Reading a binding site on a nuclear transport factor 2 family protein

The most distinctive residue of this site is a tyrosine. It sits on a helix of the target, a broad aromatic ring with a polar tip, and it has glutamates for neighbors on the same helix. Around it lie a few small and greasy residues from nearby strands and a loop rich in glycine, alanine and proline. A binder here has to satisfy an aromatic surface, negative charge and exposed loop backbone all at once.

The target is a nuclear transport factor 2 family protein from Oceanospirillales, and the sequence shown may be one domain of it. The binder is a nanobody, a single antibody domain that makes contact mainly through three loops, CDR1, CDR2 and CDR3. Residues are numbered sequentially along each chain, not by an antibody scheme.

Target sequence: MTSIENAVNNLQVLCRAGNVDKLQAECFTPQAMICGEGAPGIASGEATIREVLGYVLEATPNLSISITQAQEITPSVVSTWLQWSCPSDEGPIEFRSLAVWKKVDETWKIVSDMYGLGRF
Starting binder sequence: QVQLVESGGGLVQAGGSLRLSCAASGSISSFNRVGWYRQAPGKQRELVAAIHNTGARKYADSVKGRFTISRDNAKNTVYLQMNSLKPGDTAVYYCNLKQFGVQGAEDYWGQGTQVTVSS

Predicted starting complex, target first:
Amino acid sequence: MTSIENAVNNLQVLCRAGNVDKLQAECFTPQAMICGEGAPGIASGEATIREVLGYVLEATPNLSISITQAQEITPSVVSTWLQWSCPSDEGPIEFRSLAVWKKVDETWKIVSDMYGLGRF
Amino acid sequence: QVQLVESGGGLVQAGGSLRLSCAASGSISSFNRVGWYRQAPGKQRELVAAIHNTGARKYADSVKGRFTISRDNAKNTVYLQMNSLKPGDTAVYYCNLKQFGVQGAEDYWGQGTQVTVSS
Repeated sequence: MTSIENAVNNLQVLCRAGNVDKLQAECFTPQAMICGEGAPGIASGEATIREVLGYVLEATPNLSISITQAQEITPSVVSTWLQWSCPSDEGPIEFRSLAVWKKVDETWKIVSDMYGLGRF
Repeated sequence: QVQLVESGGGLVQAGGSLRLSCAASGSISSFNRVGWYRQAPGKQRELVAAIHNTGARKYADSVKGRFTISRDNAKNTVYLQMNSLKPGDTAVYYCNLKQFGVQGAEDYWGQGTQVTVSS
């Protein structure tokens, strides 16, 4: 059984590797929903989620992810308050998210994520 | 609906500079990515430079160090500063506004501006 800390680390590893298809398959449920700062609505559907993930990877190369807080809602549902950071020529780009994870076949996958610019 | 009008293209000698502008008829601050593409005759349209709503910039390898993308959200304008121009930079340049995460969303494209670099 993978801990939520290991799941977040795997998310970071897959984001840094840059393979959108593998990132989506391993870290997100097919029914995942994502909303980012400035987006006109909630993204859903596998093709749309893939597009959002591709954008995130393009916009934040060499990112790191840390857990600011985690909350067990049930034994199979956890929320994580994540701090994301990546270096840039103009200083670190930082954004933060709330991710809700569900246990699927002994692994944790994101079912919902909302993110925006800034730090906790 | 947003309309985009490019300007600043023209004929320039190799080694010269041009600054392209893209005026939008509406707010550009709500778009995830603003960018410049180019298309030379007989080639596919390629990304030249992009600036993301995070502030991150991306450039094609062939233009790194020579081109700079910027934006002025108050003026709803996107810029491309092109220095040290080469004949291989000859193309029609298009600006583009893109939103990710909206099902069925359309990209907005300008009509393009010709850049011709003479040797």

The tyrosine is Y55, and its glutamate neighbors are E51 and E58. The loop is E37 to A43. Each design below changes the best binder so far, called the parent. The structures are computed models, and every gain, loss or tie is likewise a calculated estimate, not a measurement.

The first design makes three changes: S29→Y and S30→T in CDR1, and R57→S in CDR2. For the binder in complex with the target, this variant is predicted to be an affinity-enhancing change. The starting binder has no reliable modelled pose, so its old contacts are unknown. In the new model, Y29 rests against the target's A39 and P40, while the side chain of T30 hydrogen-bonds to the backbone of E37. S57 has no lasting contact. An aromatic ring suits a proline surface, which may help, but the three changes cannot be separated. This design becomes the parent.

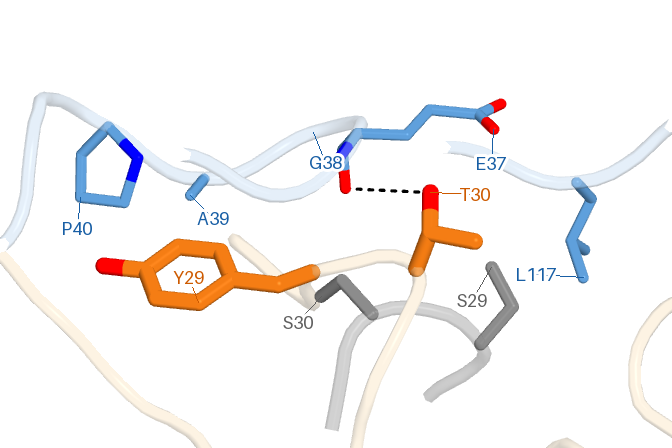
Close-up of S29→Y and S30→T with the target's E37, G38, A39, P40 and L117; the old side chains are gray, the new ones orange and the target's residues blue. Here and below, any dashes link polar atoms that lie close in one sampled model; the description keeps to bonds found in a majority of the models.

The next design changes A56→R in CDR2. Against the parent, the A56→R variant is predicted to lose on affinity, and by a wide margin. In the parent, A56 is a small side chain lying against the target's A59. With arginine, the model no longer settles on a trustworthy pose. A long, charged chain is probably hard to fit where a methyl group sat, at least in this parent, which stays in place.

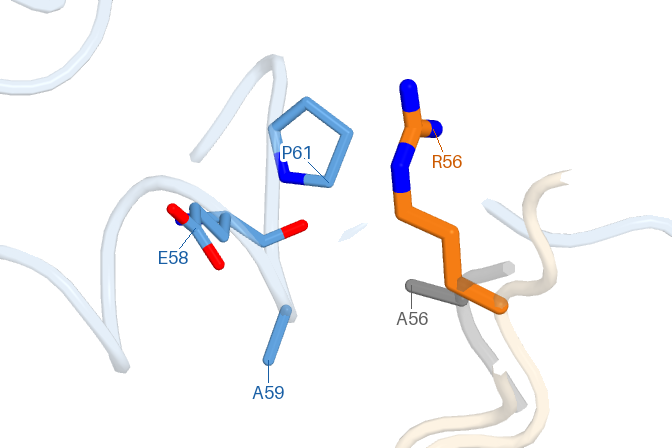
Close-up of A56→R with the target's E58, A59 and P61.

Now two changes come together, F31→L in CDR1 and H52→K in CDR2. With the parent as the baseline, the pair is predicted to lower affinity for the target greatly. F31 had covered E37, Y55, Y115, G116 and L117, and H52 had covered Y55, E58 and A59. The variant's pose is too uncertain to read any replacement contacts. Trading an aromatic ring for a flexible charged chain at 52 could be costly beside Y55, but this design alone cannot say which change is at fault. The parent is kept.

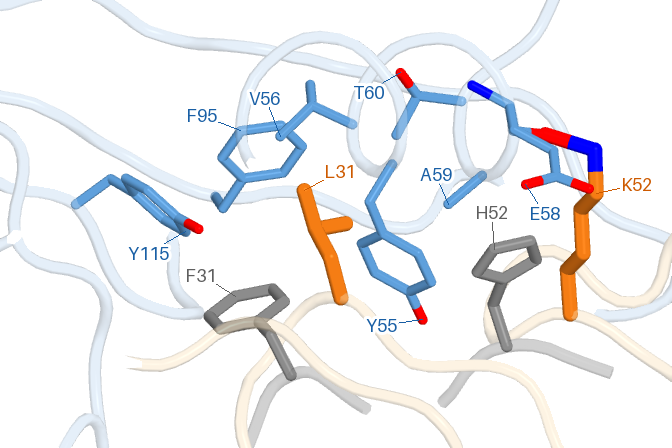
Close-up of F31→L and H52→K with the target's Y55, V56, E58, A59, T60, F95 and Y115.

The next design pairs Y29→L in CDR1 with G104→L in CDR3. Binding to the target after these changes: much reduced, tentatively, by prediction. Y29 had been stacked on A39 and P40, and G104 had only light contact with T48 and E51. No dependable pose is found for the variant. Leucine is greasy but lacks tyrosine's ring and hydroxyl, which may matter at 29. The leucine at 104 could equally be to blame. The parent does not change.

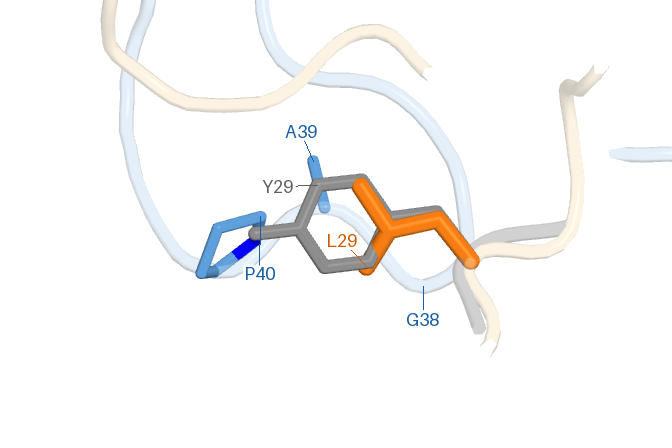
Close-up of Y29→L with the target's G38, A39 and P40.

Here F31→L is tried by itself. Following F31→L, this binder is predicted to bind the target more strongly. The leucine touches fewer residues than the phenylalanine did, keeping Y55 and Y115. In exchange, T30 gains a backbone-to-backbone hydrogen bond with G38, and the backbone of N53 bonds to Y55. A smaller greasy side chain may let the loop sit better. Since this change helps alone in the same parent, H52→K becomes the likelier culprit in the earlier pair. The leucine design is the new parent.

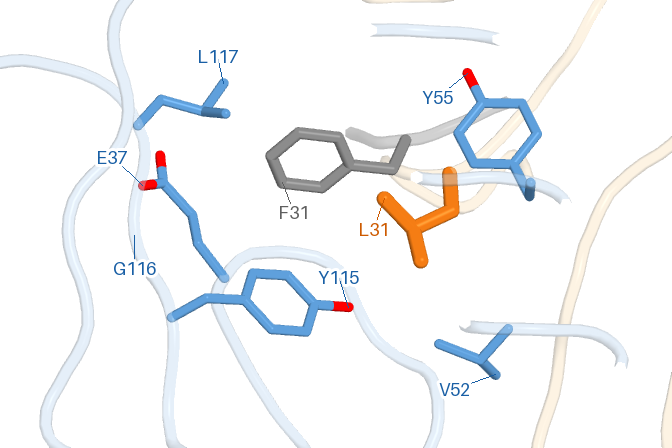
Close-up of F31→L with the target's E37, V52, Y55, Y115, G116 and L117.

Next come Y29→P in CDR1 and G101→K in CDR3. For the binder in complex with the target, this variant is predicted to be a strongly affinity-reducing change. In the parent, Y29 leans on P40, and G101 grazes P40, A43 and T48. The variant gives no pose worth trusting. Proline offers no aromatic ring and stiffens the backbone, while lysine puts a long charged chain where there was none. Either could do the damage. The parent remains.

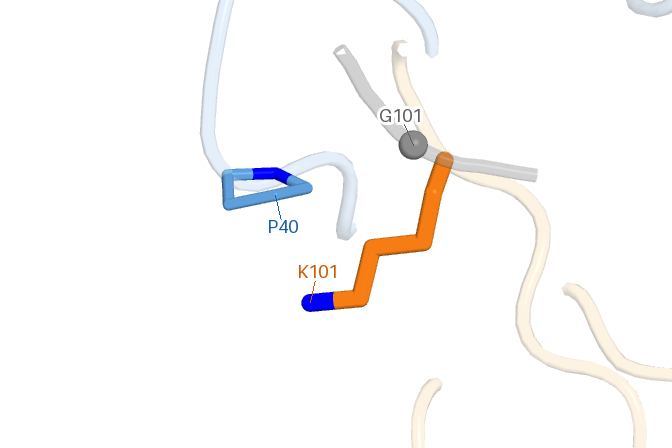
Close-up of G101→K with the target's P40.

The next design joins L31→I in CDR1 to G104→D in CDR3. Against the parent, this variant is predicted to lose on affinity by a wide margin. I31 still meets Y55 but gives up Y115, and T30 loses its hydrogen bonds to E37 and G38. There are gains too: K98 forms a salt bridge with E51, F100 reaches V52, and the backbone of Q103 bonds to T48. They evidently do not compensate in the prediction. An aspartate so near the negative E51 may be unwelcome, though the isoleucine may share the cost. The parent is unchanged.

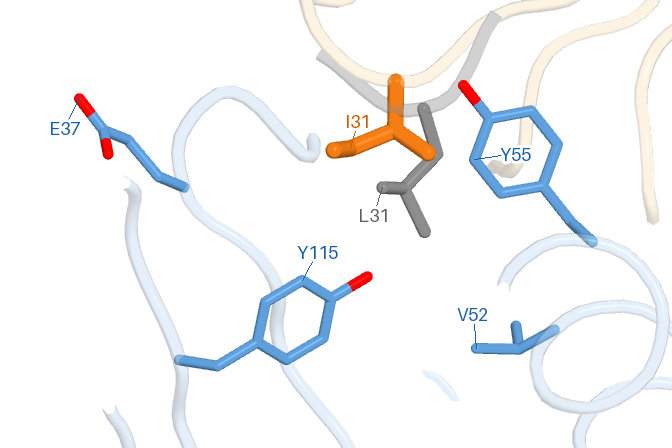
Close-up of L31→I with the target's E37, V52, Y55 and Y115.

Now Y29→F in CDR1 is combined with G101→R in CDR3. With the parent as the baseline, the pair is predicted to lower affinity for the target greatly. Y29 had rested on P40, and G101 had brushed P40, A43 and T48. The modelled pose is unreliable. Phenylalanine keeps the ring and loses only the hydroxyl, so the bulky, charged arginine is a reasonable suspect, but the pair does not prove it. The parent stays.

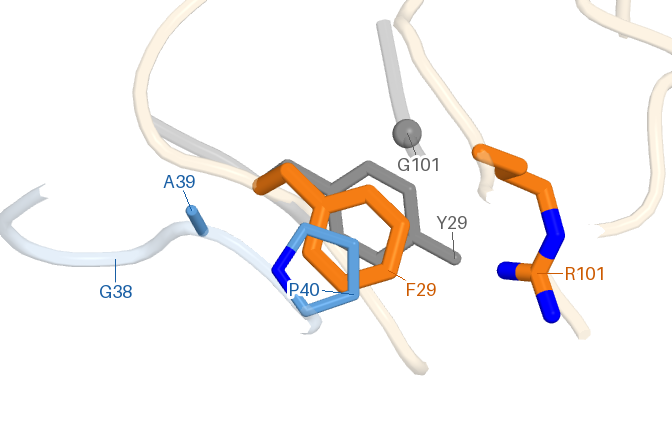
Close-up of Y29→F and G101→R, laid onto the earlier design's pose, with the target's G38, A39 and P40.

The next changes are L31→E in CDR1 and A105→Y in CDR3. Binding to the target after these changes: much reduced, tentatively, by prediction. E31 still lies against Y55 and Y115 and even hydrogen-bonds to Y115. Y105 keeps its backbone hydrogen bond to E51 and adds side-chain contact there. However, T30 loses its hydrogen bonds to E37 and G38. Placing a negative charge among greasy and aromatic residues is probably expensive, whatever the tyrosine contributes. The parent is retained.

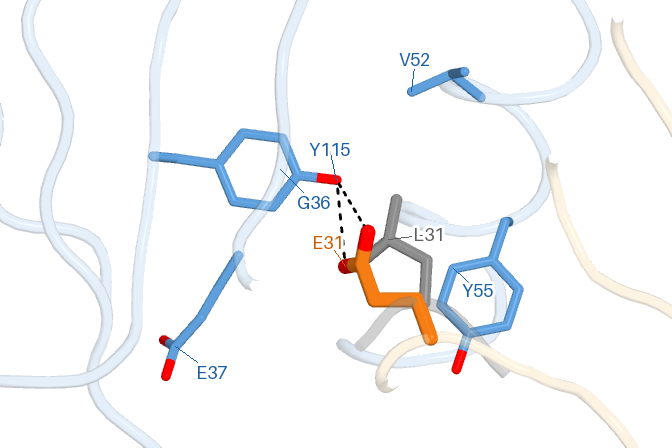
Close-up of L31→E with the target's G36, E37, V52, Y55 and Y115.

Two tryptophans arrive next in CDR1, L31→W and N32→W. Following these changes, this binder is predicted to bind the target more weakly. W31 covers G38, Y55 and L117, and its side chain hydrogen-bonds to the backbone of E37. T30 loses its own bond to that same backbone, and N53 loses its backbone bond to Y55. W32 keeps the backbone bond to Y55 that N32 had. So much added bulk may crowd the loop out of its better arrangement. The parent holds.

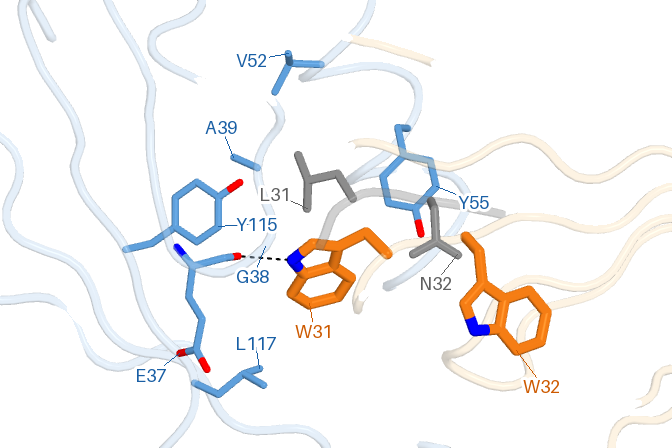
Close-up of L31→W and N32→W with the target's E37, G38, A39, V52, Y55, Y115 and L117.

The next design takes T54→V in CDR2 and F100→I in CDR3. For the binder in complex with the target, this variant is predicted to be an affinity-enhancing change. T54 had bonded through its side chain to the backbone of A59 and touched A59 and I93. V54 instead lies against L117, with its backbone bonded to Y55. I100 keeps E51 but leaves Y55. Elsewhere, A56 gains a backbone-to-backbone bond with A59, and K58 forms a salt bridge with E58. A greasy valine suits L117, but the credit is shared. This is the new parent.

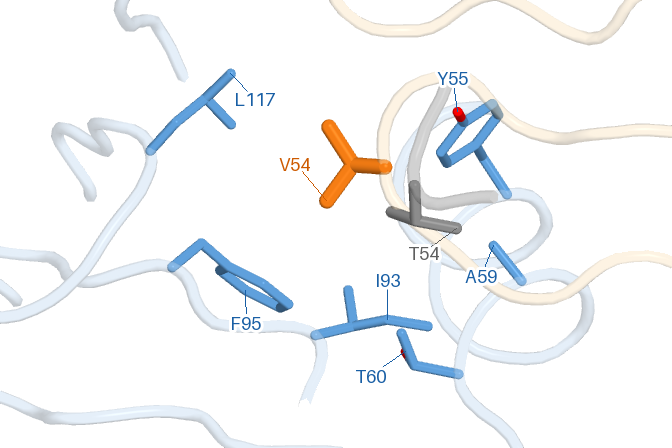
Close-up of T54→V with the target's Y55, A59, T60, I93, F95 and L117.

Now N32→S in CDR1 joins H52→F in CDR2. Against the parent, this variant is predicted to win on affinity. S32 keeps the backbone hydrogen bond to Y55, and F52 covers the same Y55, E58 and A59 as the histidine did. K58 swaps its salt bridge with E58 for a side-chain bond to that residue's backbone. The contact list hardly explains the gain; a greasier ring against Y55 and A59 is one plausible reason. The design is carried forward as the parent.

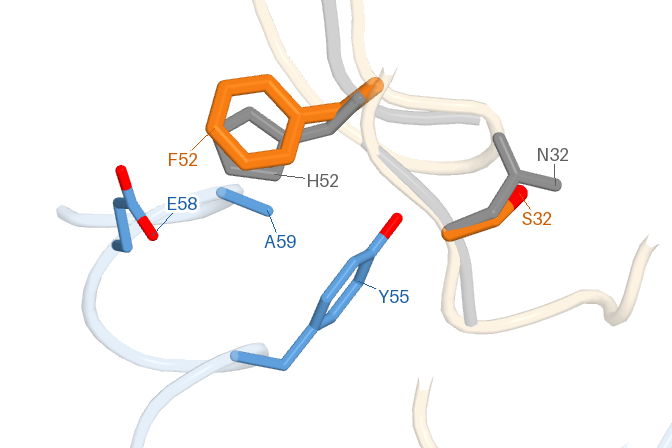
Close-up of N32→S and H52→F with the target's Y55, E58 and A59.

The next pair is T30→S in CDR1 and A56→R in CDR2. With the parent as the baseline, it is predicted to keep affinity for the target at about the same level. S30 retains the bonds to E37 and G38 and adds one to Y115, but drops L117. R56 loses the backbone bond to A59, while its side chain bonds to the backbone of E58 and lies along P61 and I93. Arginine at 56 thus finds a place here that it lacked in the earlier parent. The serine probably works because it keeps the hydroxyl. With no clear gain, the parent stays.

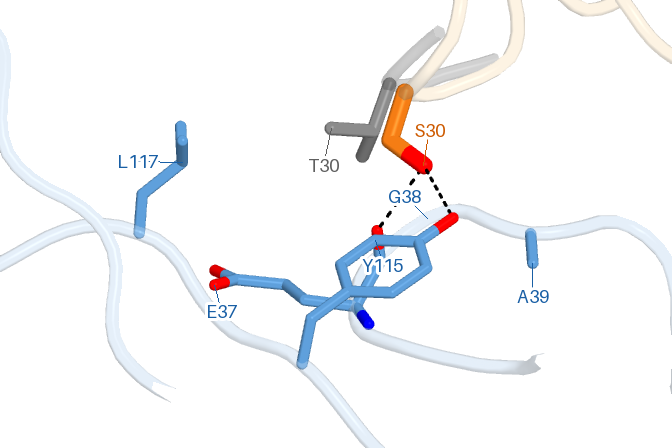
Close-up of T30→S with the target's E37, G38, A39, Y115 and L117.

Next are Y29→W in CDR1 and F52→L in CDR2. Binding to the target after these changes: reduced, tentatively, by prediction. W29 still rests on P40, and L52 still meets Y55, E58 and A59. I100 even gains Y55, and the backbone of G104 bonds to T48, while A56 loses its backbone bond with A59. The contacts explain little, though leucine cannot offer Y55 an aromatic partner. The parent is kept.

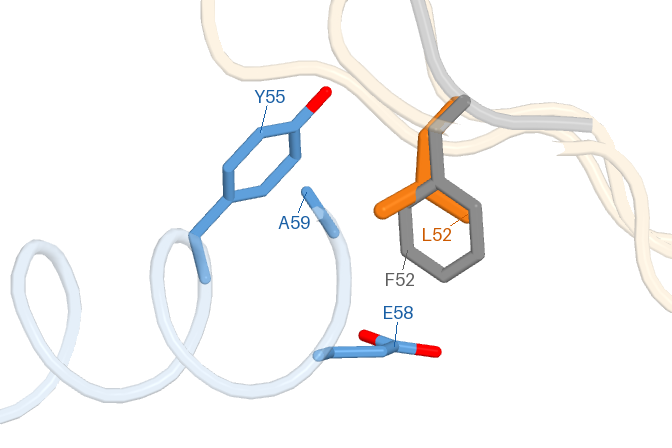
Close-up of F52→L with the target's Y55, E58 and A59.

Three changes follow: R33→H in CDR1, with F52→K and K58→Y in CDR2. Following them, this binder is predicted to bind the target much more weakly. R33 had a salt bridge with E58, and H33 merely grazes Y55. K52 forms its own salt bridge with E58 but gives up Y55. Y58 has no lasting contact, where K58 had bonded to the backbone of E58. Moving the positive charge to 52 apparently does not repay the lost ring, although three changes share the result. The parent remains.

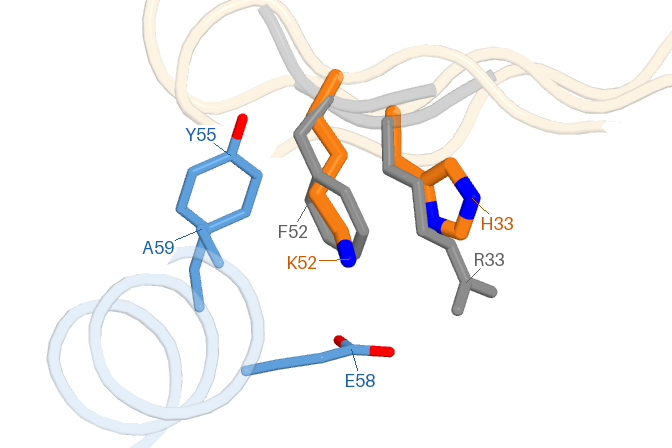
Close-up of R33→H and F52→K with the target's Y55, E58 and A59.

The next design carries Y29→S in CDR1, with A56→R and K58→I in CDR2. For the binder in complex with the target, this variant is predicted to be a strongly affinity-reducing change. S29 has only slight contact with G38 and P40. R56 makes the same contacts with E58, P61 and I93 as it did beside S30. I58 touches nothing lastingly, and an uncharged side chain gives nothing to the negative E58. Because A56→R was nearly neutral alongside T30→S in this same parent, the other two changes look more suspect. The parent is unchanged.

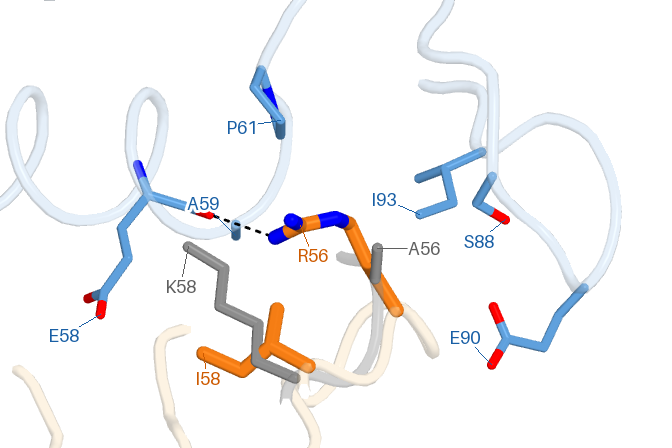
Close-up of A56→R and K58→I with the target's E58, A59, P61, S88, E90 and I93.

Now T30→A in CDR1 is paired with F52→L in CDR2. Against the parent, this variant is predicted to lose on affinity by a wide margin. A30 keeps the backbone bond with G38 but loses the side-chain bond to E37 and the contact with L117. L52 touches the same three residues as F52. Alanine has no hydroxyl to offer the exposed backbone of E37, a likely part of the cost, with the lost ring at 52 another. The parent stays.

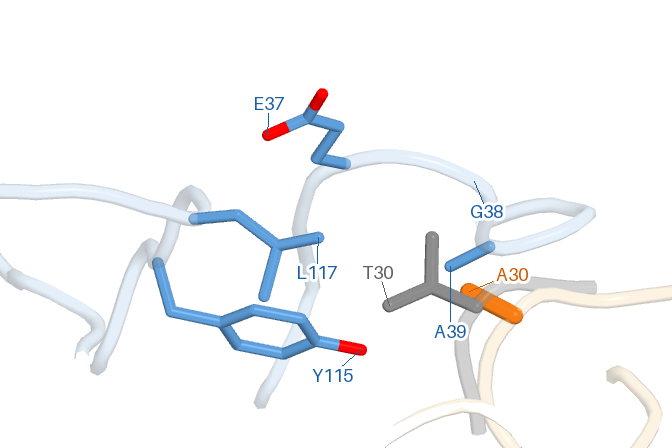
Close-up of T30→A with the target's E37, G38, A39, Y115 and L117.

Another design changes R33→H in CDR1 and V102→N in CDR3. With the parent as the baseline, the pair is predicted to keep affinity for the target at about the same level. H33 loses the salt bridge and only skims Y55 and E58. N102 stays on P40 and G41 and adds I42. Why losing a salt bridge costs so little is not clear from the contacts; the asparagine may offset it. The parent is not replaced.

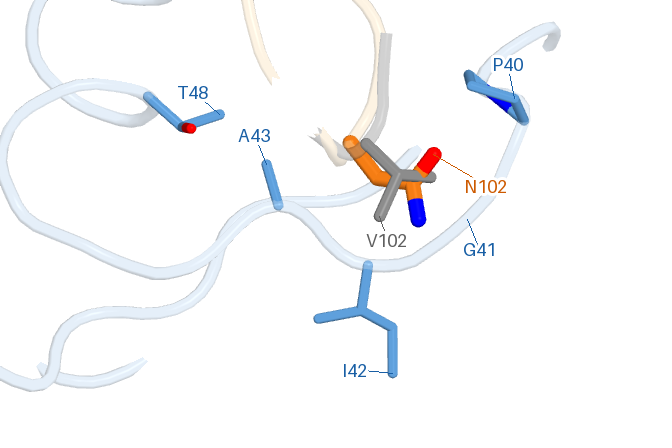
Close-up of V102→N with the target's P40, G41, I42, A43 and T48.

The best design overall is therefore the one that brought in S32 and F52, and it is predicted to bind far more strongly than the starting binder.

Final binder sequence: QVQLVESGGGLVQAGGSLRLSCAASGSIYTLSRVGWYRQAPGKQRELVAAIFNVGASKYADSVKGRFTISRDNAKNTVYLQMNSLKPGDTAVYYCNLKQIGVQGAEDYWGQGTQVTVSS

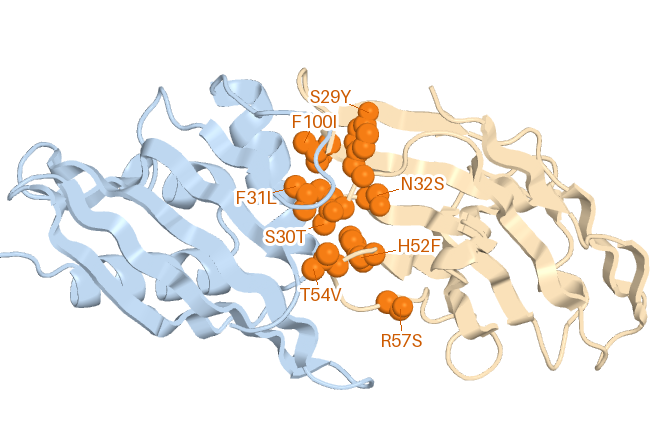
The whole final complex, with the target pale blue, the binder pale orange and the side chains that differ from the start shown as orange spheres.

What does this target want from a binder? The predictions favor a medium-sized greasy side chain at 31, against V52, Y55 and Y115. Leucine beats phenylalanine there in a clean comparison, while isoleucine, glutamate and tryptophan appear only in weaker designs that carry a second change. Position 52 favors an aromatic ring over Y55 and A59, so avoid lysine and be wary of leucine. Position 30 favors a small side chain with a hydroxyl, threonine or serine, for the backbone of E37.

At 29, tyrosine on P40 is the safe choice: every replacement tried sits in a weaker design, though always with a partner change. Valine at 54 and isoleucine at 100 arrived together in a stronger design, so keep them as a pair. Lysine at 58 suits the negative E58, and its replacements appear only in much weaker combinations. Position 33 seems more forgiving. Alanine is the safer choice at 56, since arginine is costly in one parent and tolerated in another. Finally, leave the glycines at 101 and 104 alone, because every design that put a larger side chain there is predicted to be much weaker, even if the blame is shared.